# Nanobody mutations against a Dictyoglomus DUF503 protein

The target is a DUF503 domain-containing protein from Dictyoglomus.

Target sequence: MLIGVCRVIISIPDSFSLKEKRKVKRSIVDRVRAKFNVSIAEVDSQEIWNELVLGISMVSTESKHIYEVMSEIIKLIEEQKEAELIDYEIDIL

Starting nanobody (numbered sequentially, as is the target): EVQLLESGGGEVQPGGSLRLSCAASGFTVSIASMSWYRQAPGKQREWVSTIRWDGKITYAESVKGRFTISRDNAKNTLYLQMSSLRAEDTAVYYCAARFEDPDIDRKVEYWGQGTLVTVKP

The predicted pose of the binder on its target:
């Protein structure tokens, strides 16, 4: 059993409040959950209104499958108009 | 010991140019994701640009076409070439590095102390 994890750092340049950030976070999280069978949550920078750090996890028997799913999630996040991808990292445990 | 030391800030007229440097020690810049951030007085820190560990470069929309991030692996130094500077670019600019520390098997994040850029009105 392999556990895939991904940490994604996102800029929300037009957010000037935690309320505005939560709207963008909810949109991204809902879109990811609708298409992928993963666990996803905000894991850092909770007090910063223009930055969103998401943690994503999944289980699989193959590392190739984990990289494929995480790559598709990154592409979906890159399509979000309110958000700009700063960085991401994928690890397999 | 990991250190990041920014330099190259100063005063400049609108439309002018500056080149910021971030000298790194204690790790190799080529294995890290290296970023520039900025913070204006009374505002939250804002992401500017990243060159990722895999070489991909991204910019905040507000600086795209005006700023260029680069690194010199031989000098272990990150750069930000800024041109067409505007009053809203006035801020303290910070260098940040994210990488996996092989001694502790953990992702780490380090920040410099910042360099001030002032664009005169």
């Amino acid at each position: 059993m392999l556990i895939g994890v991904c940490r994604v750092i996102i800029s929300i340049p037009d957010s000037f409040s935690l309320k505005e950030k939560r709207k963008v976070k909810r949109s991204i999280v809902d879109r990811v959950r609708a298409k992928f069978n993963v666990s996803i949550a905000e894991v850092d920078s909770q007090e910063i209104w223009n930055e969103l750090v998401l943690g994503i996890s999944m289980v699989s028997t193959e590392s190739k499958h984990i990289y494929e799913v995480m790559s598709e999630i990154i592409k979906l996040i890159e399509e979000q108009k309110e958000a700009e991808l700063i960085d991401y990292e994928i690890d397999i445990l | 010991e990991v250190q990041l030391l920014e330099s190259g800030g100063g005063e400049v007229q609108p439309g002018g140019s500056l080149r910021l440097s971030c000298a790194a020690s204690g790790f190799t810049v080529s294995i890290a994701s290296m970023s520039w951030y900025r913070q204006a007085p009374g505002k939250q820190r804002e992401w500017v640009s990243t060159i990722r560990w895999d070489g991909k470069i991204t910019y905040a929309e507000s600086v795209k076409g005006r700023f260029t991030i680069s690194r010199d692996n031989a000098k272990n130094t990150l750069y930000l070439q800024m041109s067409s500077l505007r009053a809203e670019d006035t801020a303290v600019y910070y260098c940040a590095a994210r990488f996996e520390d092989p001694d502790i098997d953990r992702k780490v994040e380090y920040w410099g102390q910042g360099t001030l850029v002032t664009v005169k009105p």

All structures here are computed rather than measured, so read every effect on binding as a prediction.

## Mutant 1: E100R

What happens when the binder's Glu100, in CDR3, becomes arginine?

Prediction: The mutation is predicted to strengthen binding. Glu100 places a negative charge beside the target's Asp91, whereas Arg100 forms a salt bridge with it. Turning repulsion into attraction at this acidic strand is the likely reason for the gain. E100R joins the parent sequence, the best design so far, on which each mutant is built.

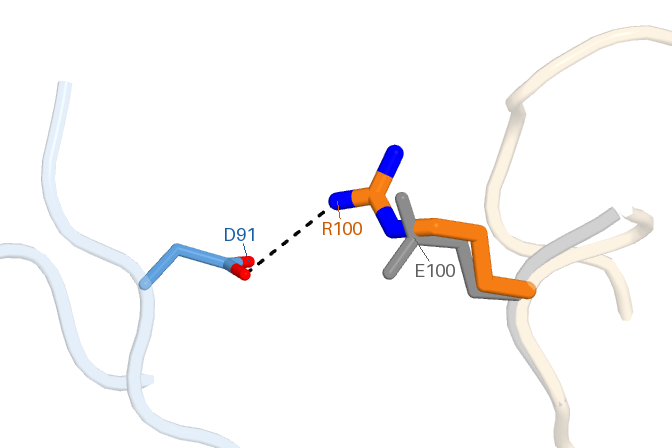
E100R beside target Asp91, with the old side chain gray, the new one orange and the target blue. Here and below, any dashes link polar atoms that lie close in one sampled model; the text goes by what most predictions agree on, which may be fewer bonds.

## Mutant 2: D54L/R100H/K107H

How does the binder fare with leucine at CDR2 position 54 and histidines at CDR3 positions 100 and 107?

Prediction: The predicted effect is strongly negative, and the parent sequence stays. In the parent, Arg100 and Lys107 form salt bridges with target Asp91 and Glu89, while Asp54 grazes target Tyr88. Mostly uncharged histidine probably replaces those bridges poorly, but the mutant has no reliable modelled placement, and no single mutation can be blamed.

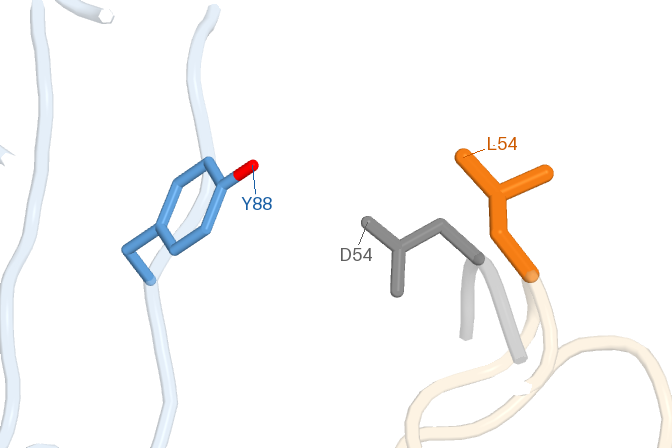
D54L overlaid on the parent's pose, near target Tyr88.

## Mutant 3: S30G

Does it matter if the binder's Ser30, in CDR1, becomes glycine?

Prediction: The mutation is predicted to be tolerated, with essentially no change. Neither residue makes a lasting contact with the target. A salt bridge appears elsewhere, between binder Lys107 and target Asp87, without evident benefit. The parent sequence keeps Ser30.

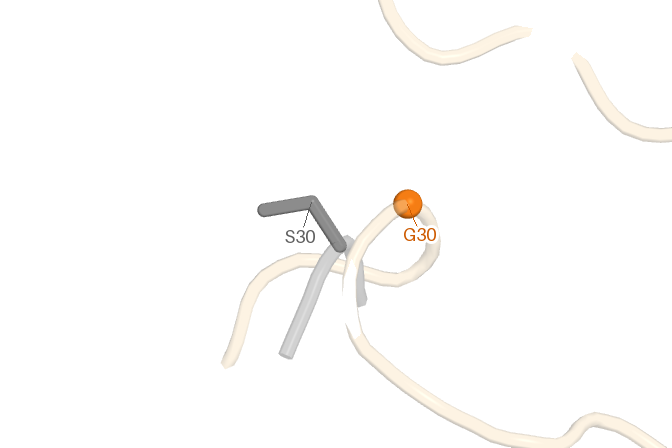
S30G, with no target residue near enough to draw.

## Mutant 4: W53I/T58I/I104T

What follows from isoleucines at the binder's CDR2 positions 53 and 58, plus threonine at CDR3 position 104?

Prediction: The predicted effect is about neutral. Replacing Trp53 removes its packing against target Tyr88 and its hydrogen bond to that residue's backbone. In exchange, binder Ile58 and Thr50 settle against target Ile86, and binder Arg52 gains a salt bridge with target Glu78. Position 104 has no persistent contact either way. The gains may offset the loss, and none of the mutations is kept.

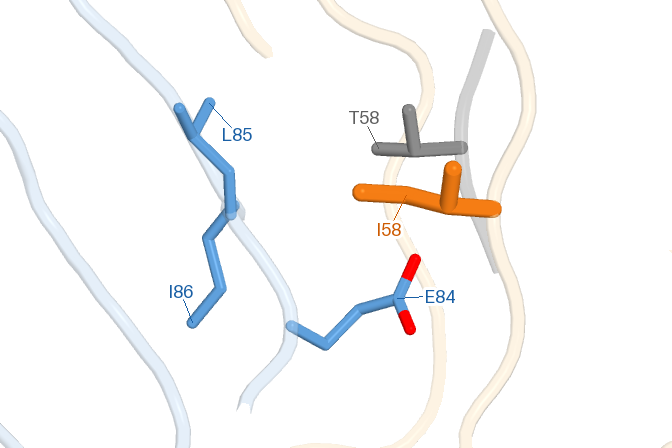
T58I with target Glu84, Leu85 and Ile86.

## Mutant 5: D54Y

What does tyrosine do in place of the binder's Asp54 in CDR2?

Prediction: It is predicted to be highly damaging, so Asp54 stays. The aspartate only brushes target Tyr88, which is too little contact to explain so large an effect. The mutant cannot be placed on the target with confidence; added bulk or lost charge could be responsible.

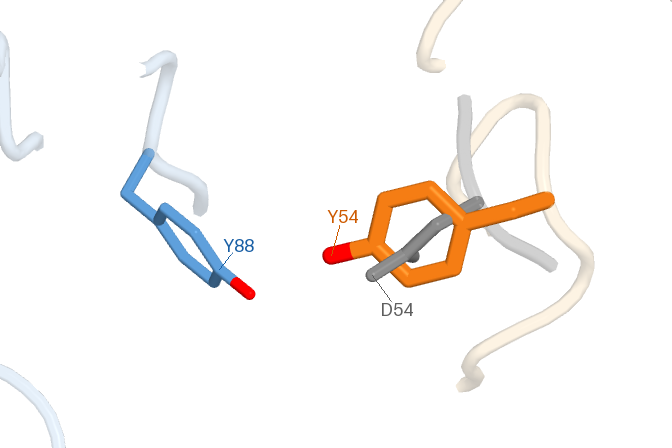
D54Y superimposed on the parent's pose, beside target Tyr88.

## Mutant 6: S33T/D54L/R100G

How does the binder respond to threonine at 33, leucine at 54 and glycine at 100, one in each CDR?

Prediction: The combination is predicted to weaken binding greatly and is not carried forward. In the parent, Ser33 hydrogen-bonds to target Asp87, Asp54 lightly touches target Tyr88, and Arg100 pairs with target Asp91. Glycine cannot supply that salt bridge, although without a dependable bound structure each mutation's share is unclear.

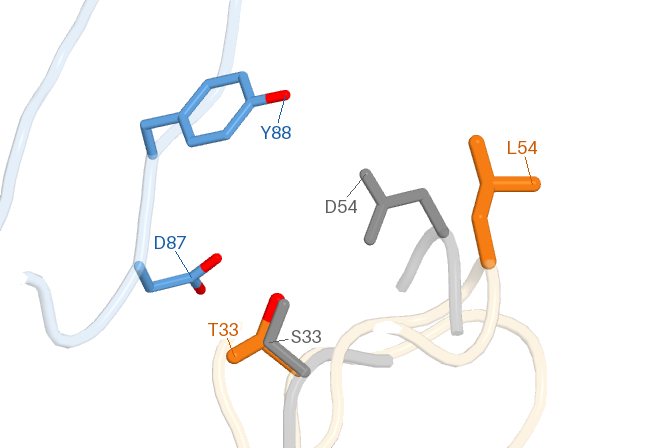
S33T and D54L overlaid on the parent's pose, with target Asp87 and Tyr88.

## Mutant 7: S33W

What if the binder's Ser33, in CDR1, alone changes to tryptophan?

Prediction: The predicted effect is sharply negative, and the parent sequence is unchanged. Serine's small hydroxyl group hydrogen-bonds to target Asp87. A bulky indole probably cannot fit the same space or reproduce that bond, though the mutant yields no trustworthy pose in which to check.

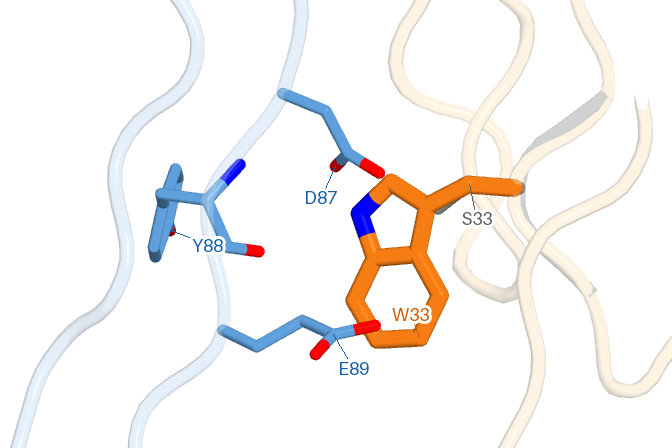
S33W laid onto the parent's pose, with target Asp87, Tyr88 and Glu89.

## Mutant 8: R52V/T58W/R98Y

What comes of valine at 52 and tryptophan at 58 in the binder's CDR2, with tyrosine at 98 in CDR3?

Prediction: These mutations are predicted to be severely damaging and are dropped. In the parent, Arg52 lies against target Asp87 and Tyr88, Arg98 rests on target Ile9, and Thr58 skims target Leu85 and Ile86. Removing two positive charges plausibly suits this acidic surface poorly, but how the mutant would sit is unresolved, and Trp58 may contribute.

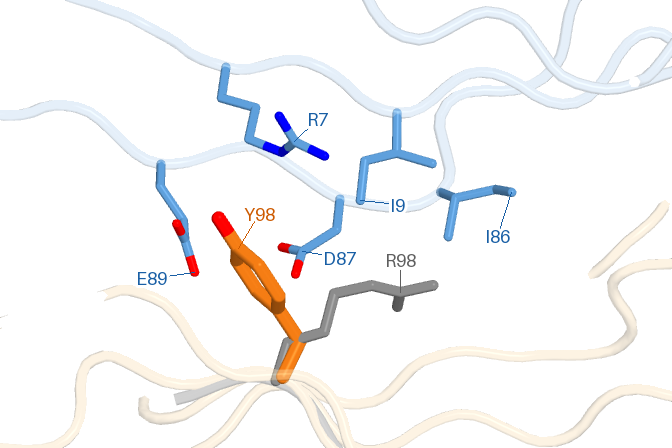
R98Y on the parent's pose, among target Arg7, Ile9, Ile86, Asp87 and Glu89.

## Mutant 9: W53I/K107W/E109S

How does the binder fare with isoleucine at CDR2 position 53, and tryptophan and serine at CDR3 positions 107 and 109?

Prediction: The set is predicted to be advantageous, and all three mutations enter the parent sequence. Trp107 lies against target Glu89 as lysine did, but without the salt bridge. Ile53 gives up the contacts with target Tyr88, and position 109 stays unengaged.

The binder also shifts. Its framework Tyr37 meets target Ile48 and Glu51, and its Glu46 meets target Trp49, while earlier framework contacts with target Trp49, Asn50 and Glu84 lapse. These exchanges do not pin the gain on any one mutation.

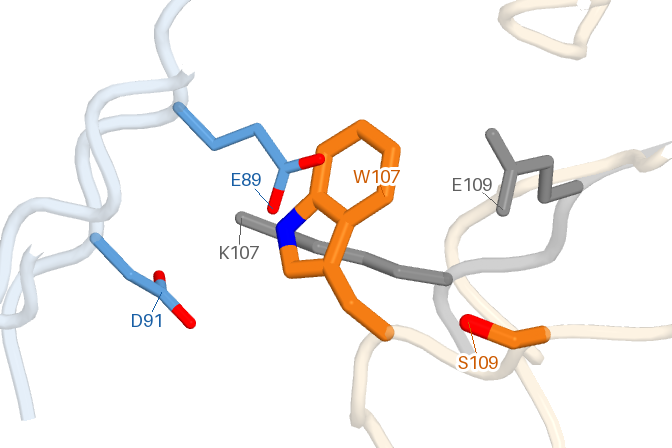
K107W and E109S with target Glu89 and Asp91.

## Mutant 10: I53W/T58V/S109E

What happens when the binder regains Trp53 and Glu109, and its CDR2 Thr58 becomes valine?

Prediction: The predicted effect is positive, and this mutant becomes the parent sequence. Trp53 again packs against target Tyr88 and hydrogen-bonds to its backbone. Val58, like threonine, only grazes the target, and Glu109 finds no steady partner.

The pose shifts, releasing binder Tyr37 from target Ile48 and Glu51. Binder Gln44, Arg45 and Trp47 regain target Trp49, Asn50 and Glu84, respectively. The restored contacts plausibly help, but the three mutations are not tested separately.

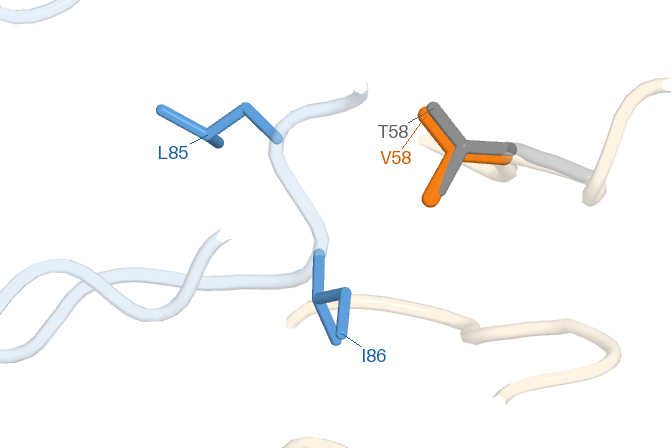
T58V near target Leu85 and Ile86, with the old binder laid onto the new pose.

## Mutant 11: S33H/R52K/R98V

What is the effect of histidine at 33, lysine at 52 and valine at 98, across the binder's three CDRs?

Prediction: They are predicted to weaken binding drastically, so the parent sequence stands. All three original residues touch target Asp87: Ser33 by a hydrogen bond, Arg52 by packing and Arg98 by a salt bridge. Arg52 also pairs with target Glu78 and bonds to the backbone of target Leu85 and Ile86, a network lysine would struggle to match. No convincing complex emerges, so disruption of these contacts remains an inference.

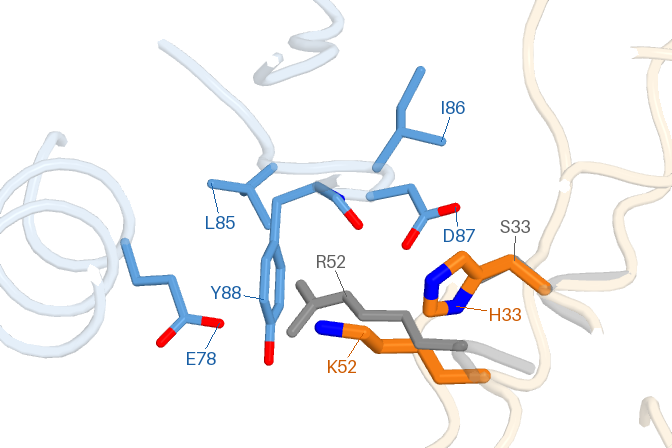
R52K and S33H on the parent's pose, with target Glu78 and Leu85 through Tyr88.

## Mutant 12: T50Y/R100H/W107Y

How do tyrosine at the binder's CDR2 position 50, and histidine and tyrosine at CDR3 positions 100 and 107, affect it?

Prediction: The predicted effect is strongly negative, and none is retained. Where Thr50 hardly reaches target Ile86, Tyr50 packs against it and target Ser11, and hydrogen-bonds to target Glu51. His100 trades the salt bridge with target Asp91 for a hydrogen bond to target Glu89. Tyr107 adds contacts with target Ile9 and Asp87 but lacks tryptophan's bond to the backbone of target Ile90.

The binder moves, separating its Arg45 from target Asn50 and its Trp47 from target Glu84 and Ile86. The new contacts apparently fail to repay these losses.

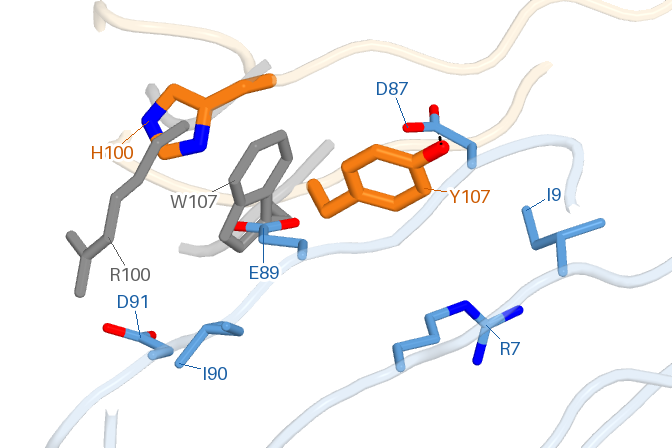
W107Y and R100H with target Arg7, Ile9, Asp87, Glu89, Ile90 and Asp91.

## Mutant 13: D54Y

What does tyrosine at the binder's CDR2 position 54 do in the current parent sequence?

Prediction: It is again predicted to be highly damaging and is not kept. Here Asp54 both hydrogen-bonds to and packs against target Tyr88, while the mutant's placement is uncertain. The same outcome in two backgrounds suggests that a short acidic side chain suits this site better than a large ring.

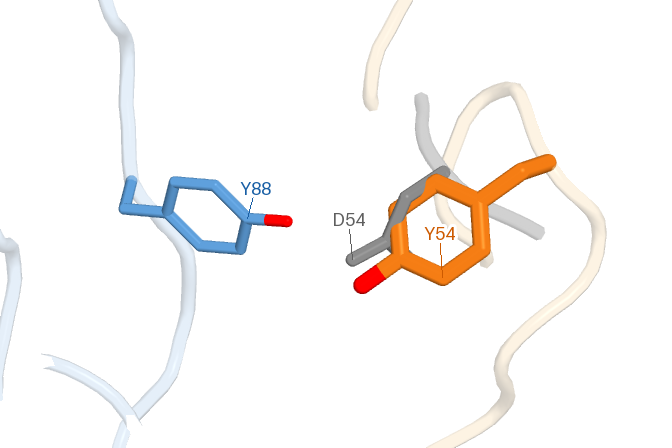
D54Y overlaid on the parent's pose, next to target Tyr88.

## Mutant 14: S33T/D54S/R100I

What if the binder's CDRs take threonine at 33, serine at 54 and isoleucine at 100?

Prediction: The trio is predicted to weaken binding greatly, leaving the parent sequence in place. The original residues make polar contacts with target Asp87, Tyr88 and Asp91, respectively. Isoleucine cannot form a salt bridge, and the milder substitutions may disturb hydrogen-bond geometry, but no reliable structure distinguishes these possibilities.

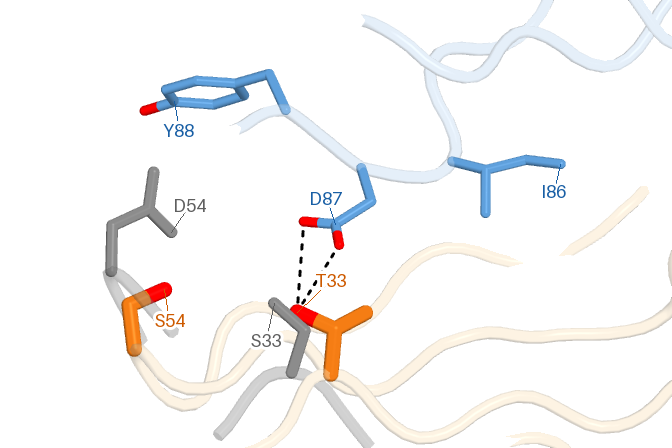
S33T and D54S with target Ile86, Asp87 and Tyr88.

## Mutant 15: W53T/V58T/V108K

How does the binder respond to threonines at CDR2 positions 53 and 58, with lysine at CDR3 position 108?

Prediction: The predicted effect is negative, and the mutations are set aside. Thr53 loses tryptophan's hold on target Tyr88, position 58 remains marginal, and position 108 has no lasting contact before or after. Binder Asp54 also loses its hydrogen bond to target Tyr88, and binder Arg52 switches its salt bridge from target Glu78 to Asp87. A looser CDR2 may explain the decline.

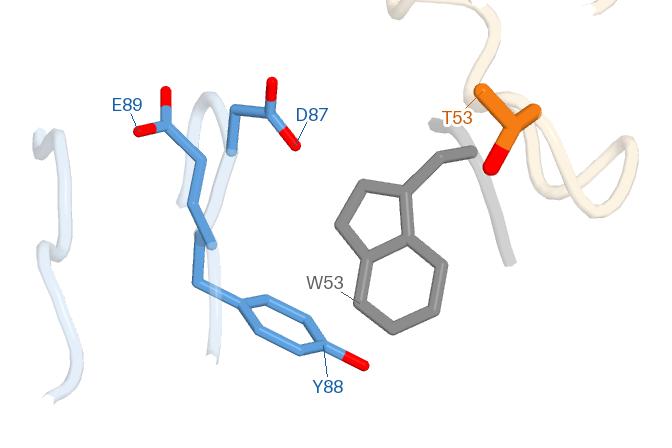
W53T with target Asp87, Tyr88 and Glu89.

## Mutant 16: W53D/K56N/V58W

What results from aspartate at 53, asparagine at 56 and tryptophan at 58, all in the binder's CDR2?

Prediction: The combination is predicted to be damaging and is not adopted. Asp53 loses the contacts with target Tyr88, and Asn56 loses lysine's salt bridge with target Glu78. Trp58 lies against target Glu84 and Ile86, but binder Trp47 leaves those same residues as the pose shifts, so the new ring may merely replace existing packing.

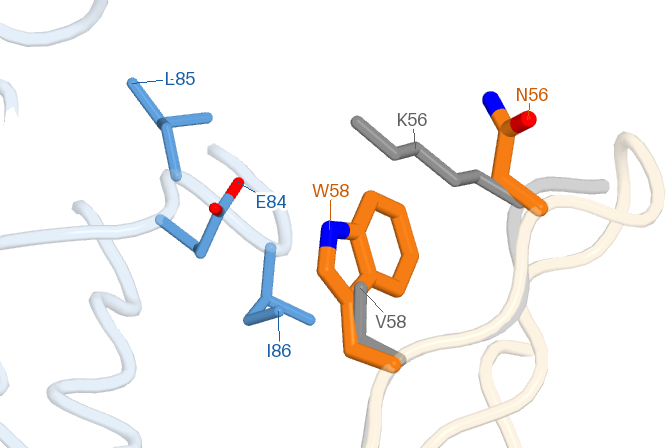
V58W and K56N with target Glu84, Leu85 and Ile86, the old binder laid onto the new pose.

## The resulting design: T58V/E100R/K107W

Mutant 10 is the best design overall and is predicted to bind far better than the starting nanobody.

Final sequence: EVQLLESGGGEVQPGGSLRLSCAASGFTVSIASMSWYRQAPGKQREWVSTIRWDGKIVYAESVKGRFTISRDNAKNTLYLQMSSLRAEDTAVYYCAARFRDPDIDRWVEYWGQGTLVTVKP

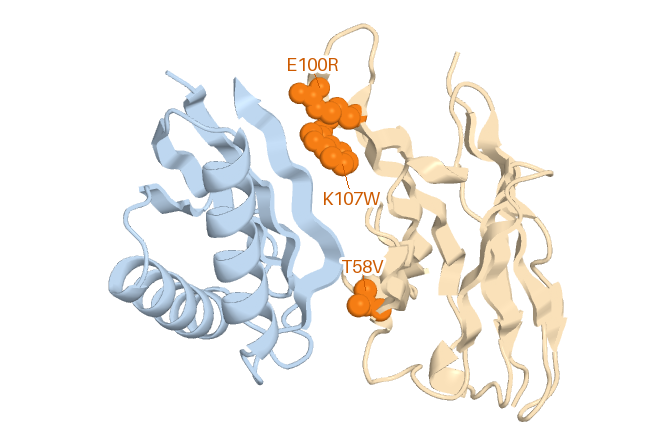
The whole final complex, with the target pale blue, the binder pale orange and side chains that differ from the start as orange spheres.

## What this target wants from a binder

The predictions favor positive charges facing the target's acidic strand and nearby helix: binder Arg100 at target Asp91, Arg98 at target Asp87, and Arg52 and Lys56 at target Glu78. Only Arg100 has its benefit isolated. Charge is not required everywhere, since the best design sets Trp107 against target Glu89 and bonds it to the backbone of target Ile90.

They also favor small polar side chains at binder positions 33 and 54, with serine bonding to target Asp87 and aspartate to target Tyr88. Binder Trp53 adds packing at Tyr88, although isoleucine is accommodated in some combinations. Position 58 accepts threonine, isoleucine or valine. The binder's framework contributes too, through Gln44, the Arg45 backbone and Trp47.

The predictions disfavor an acidic residue at binder position 100 and large aromatic rings at 33 or 54. They also argue against combinations that remove the binder's Arg52, Lys56, Arg98 or Arg100, even when new contacts appear in return.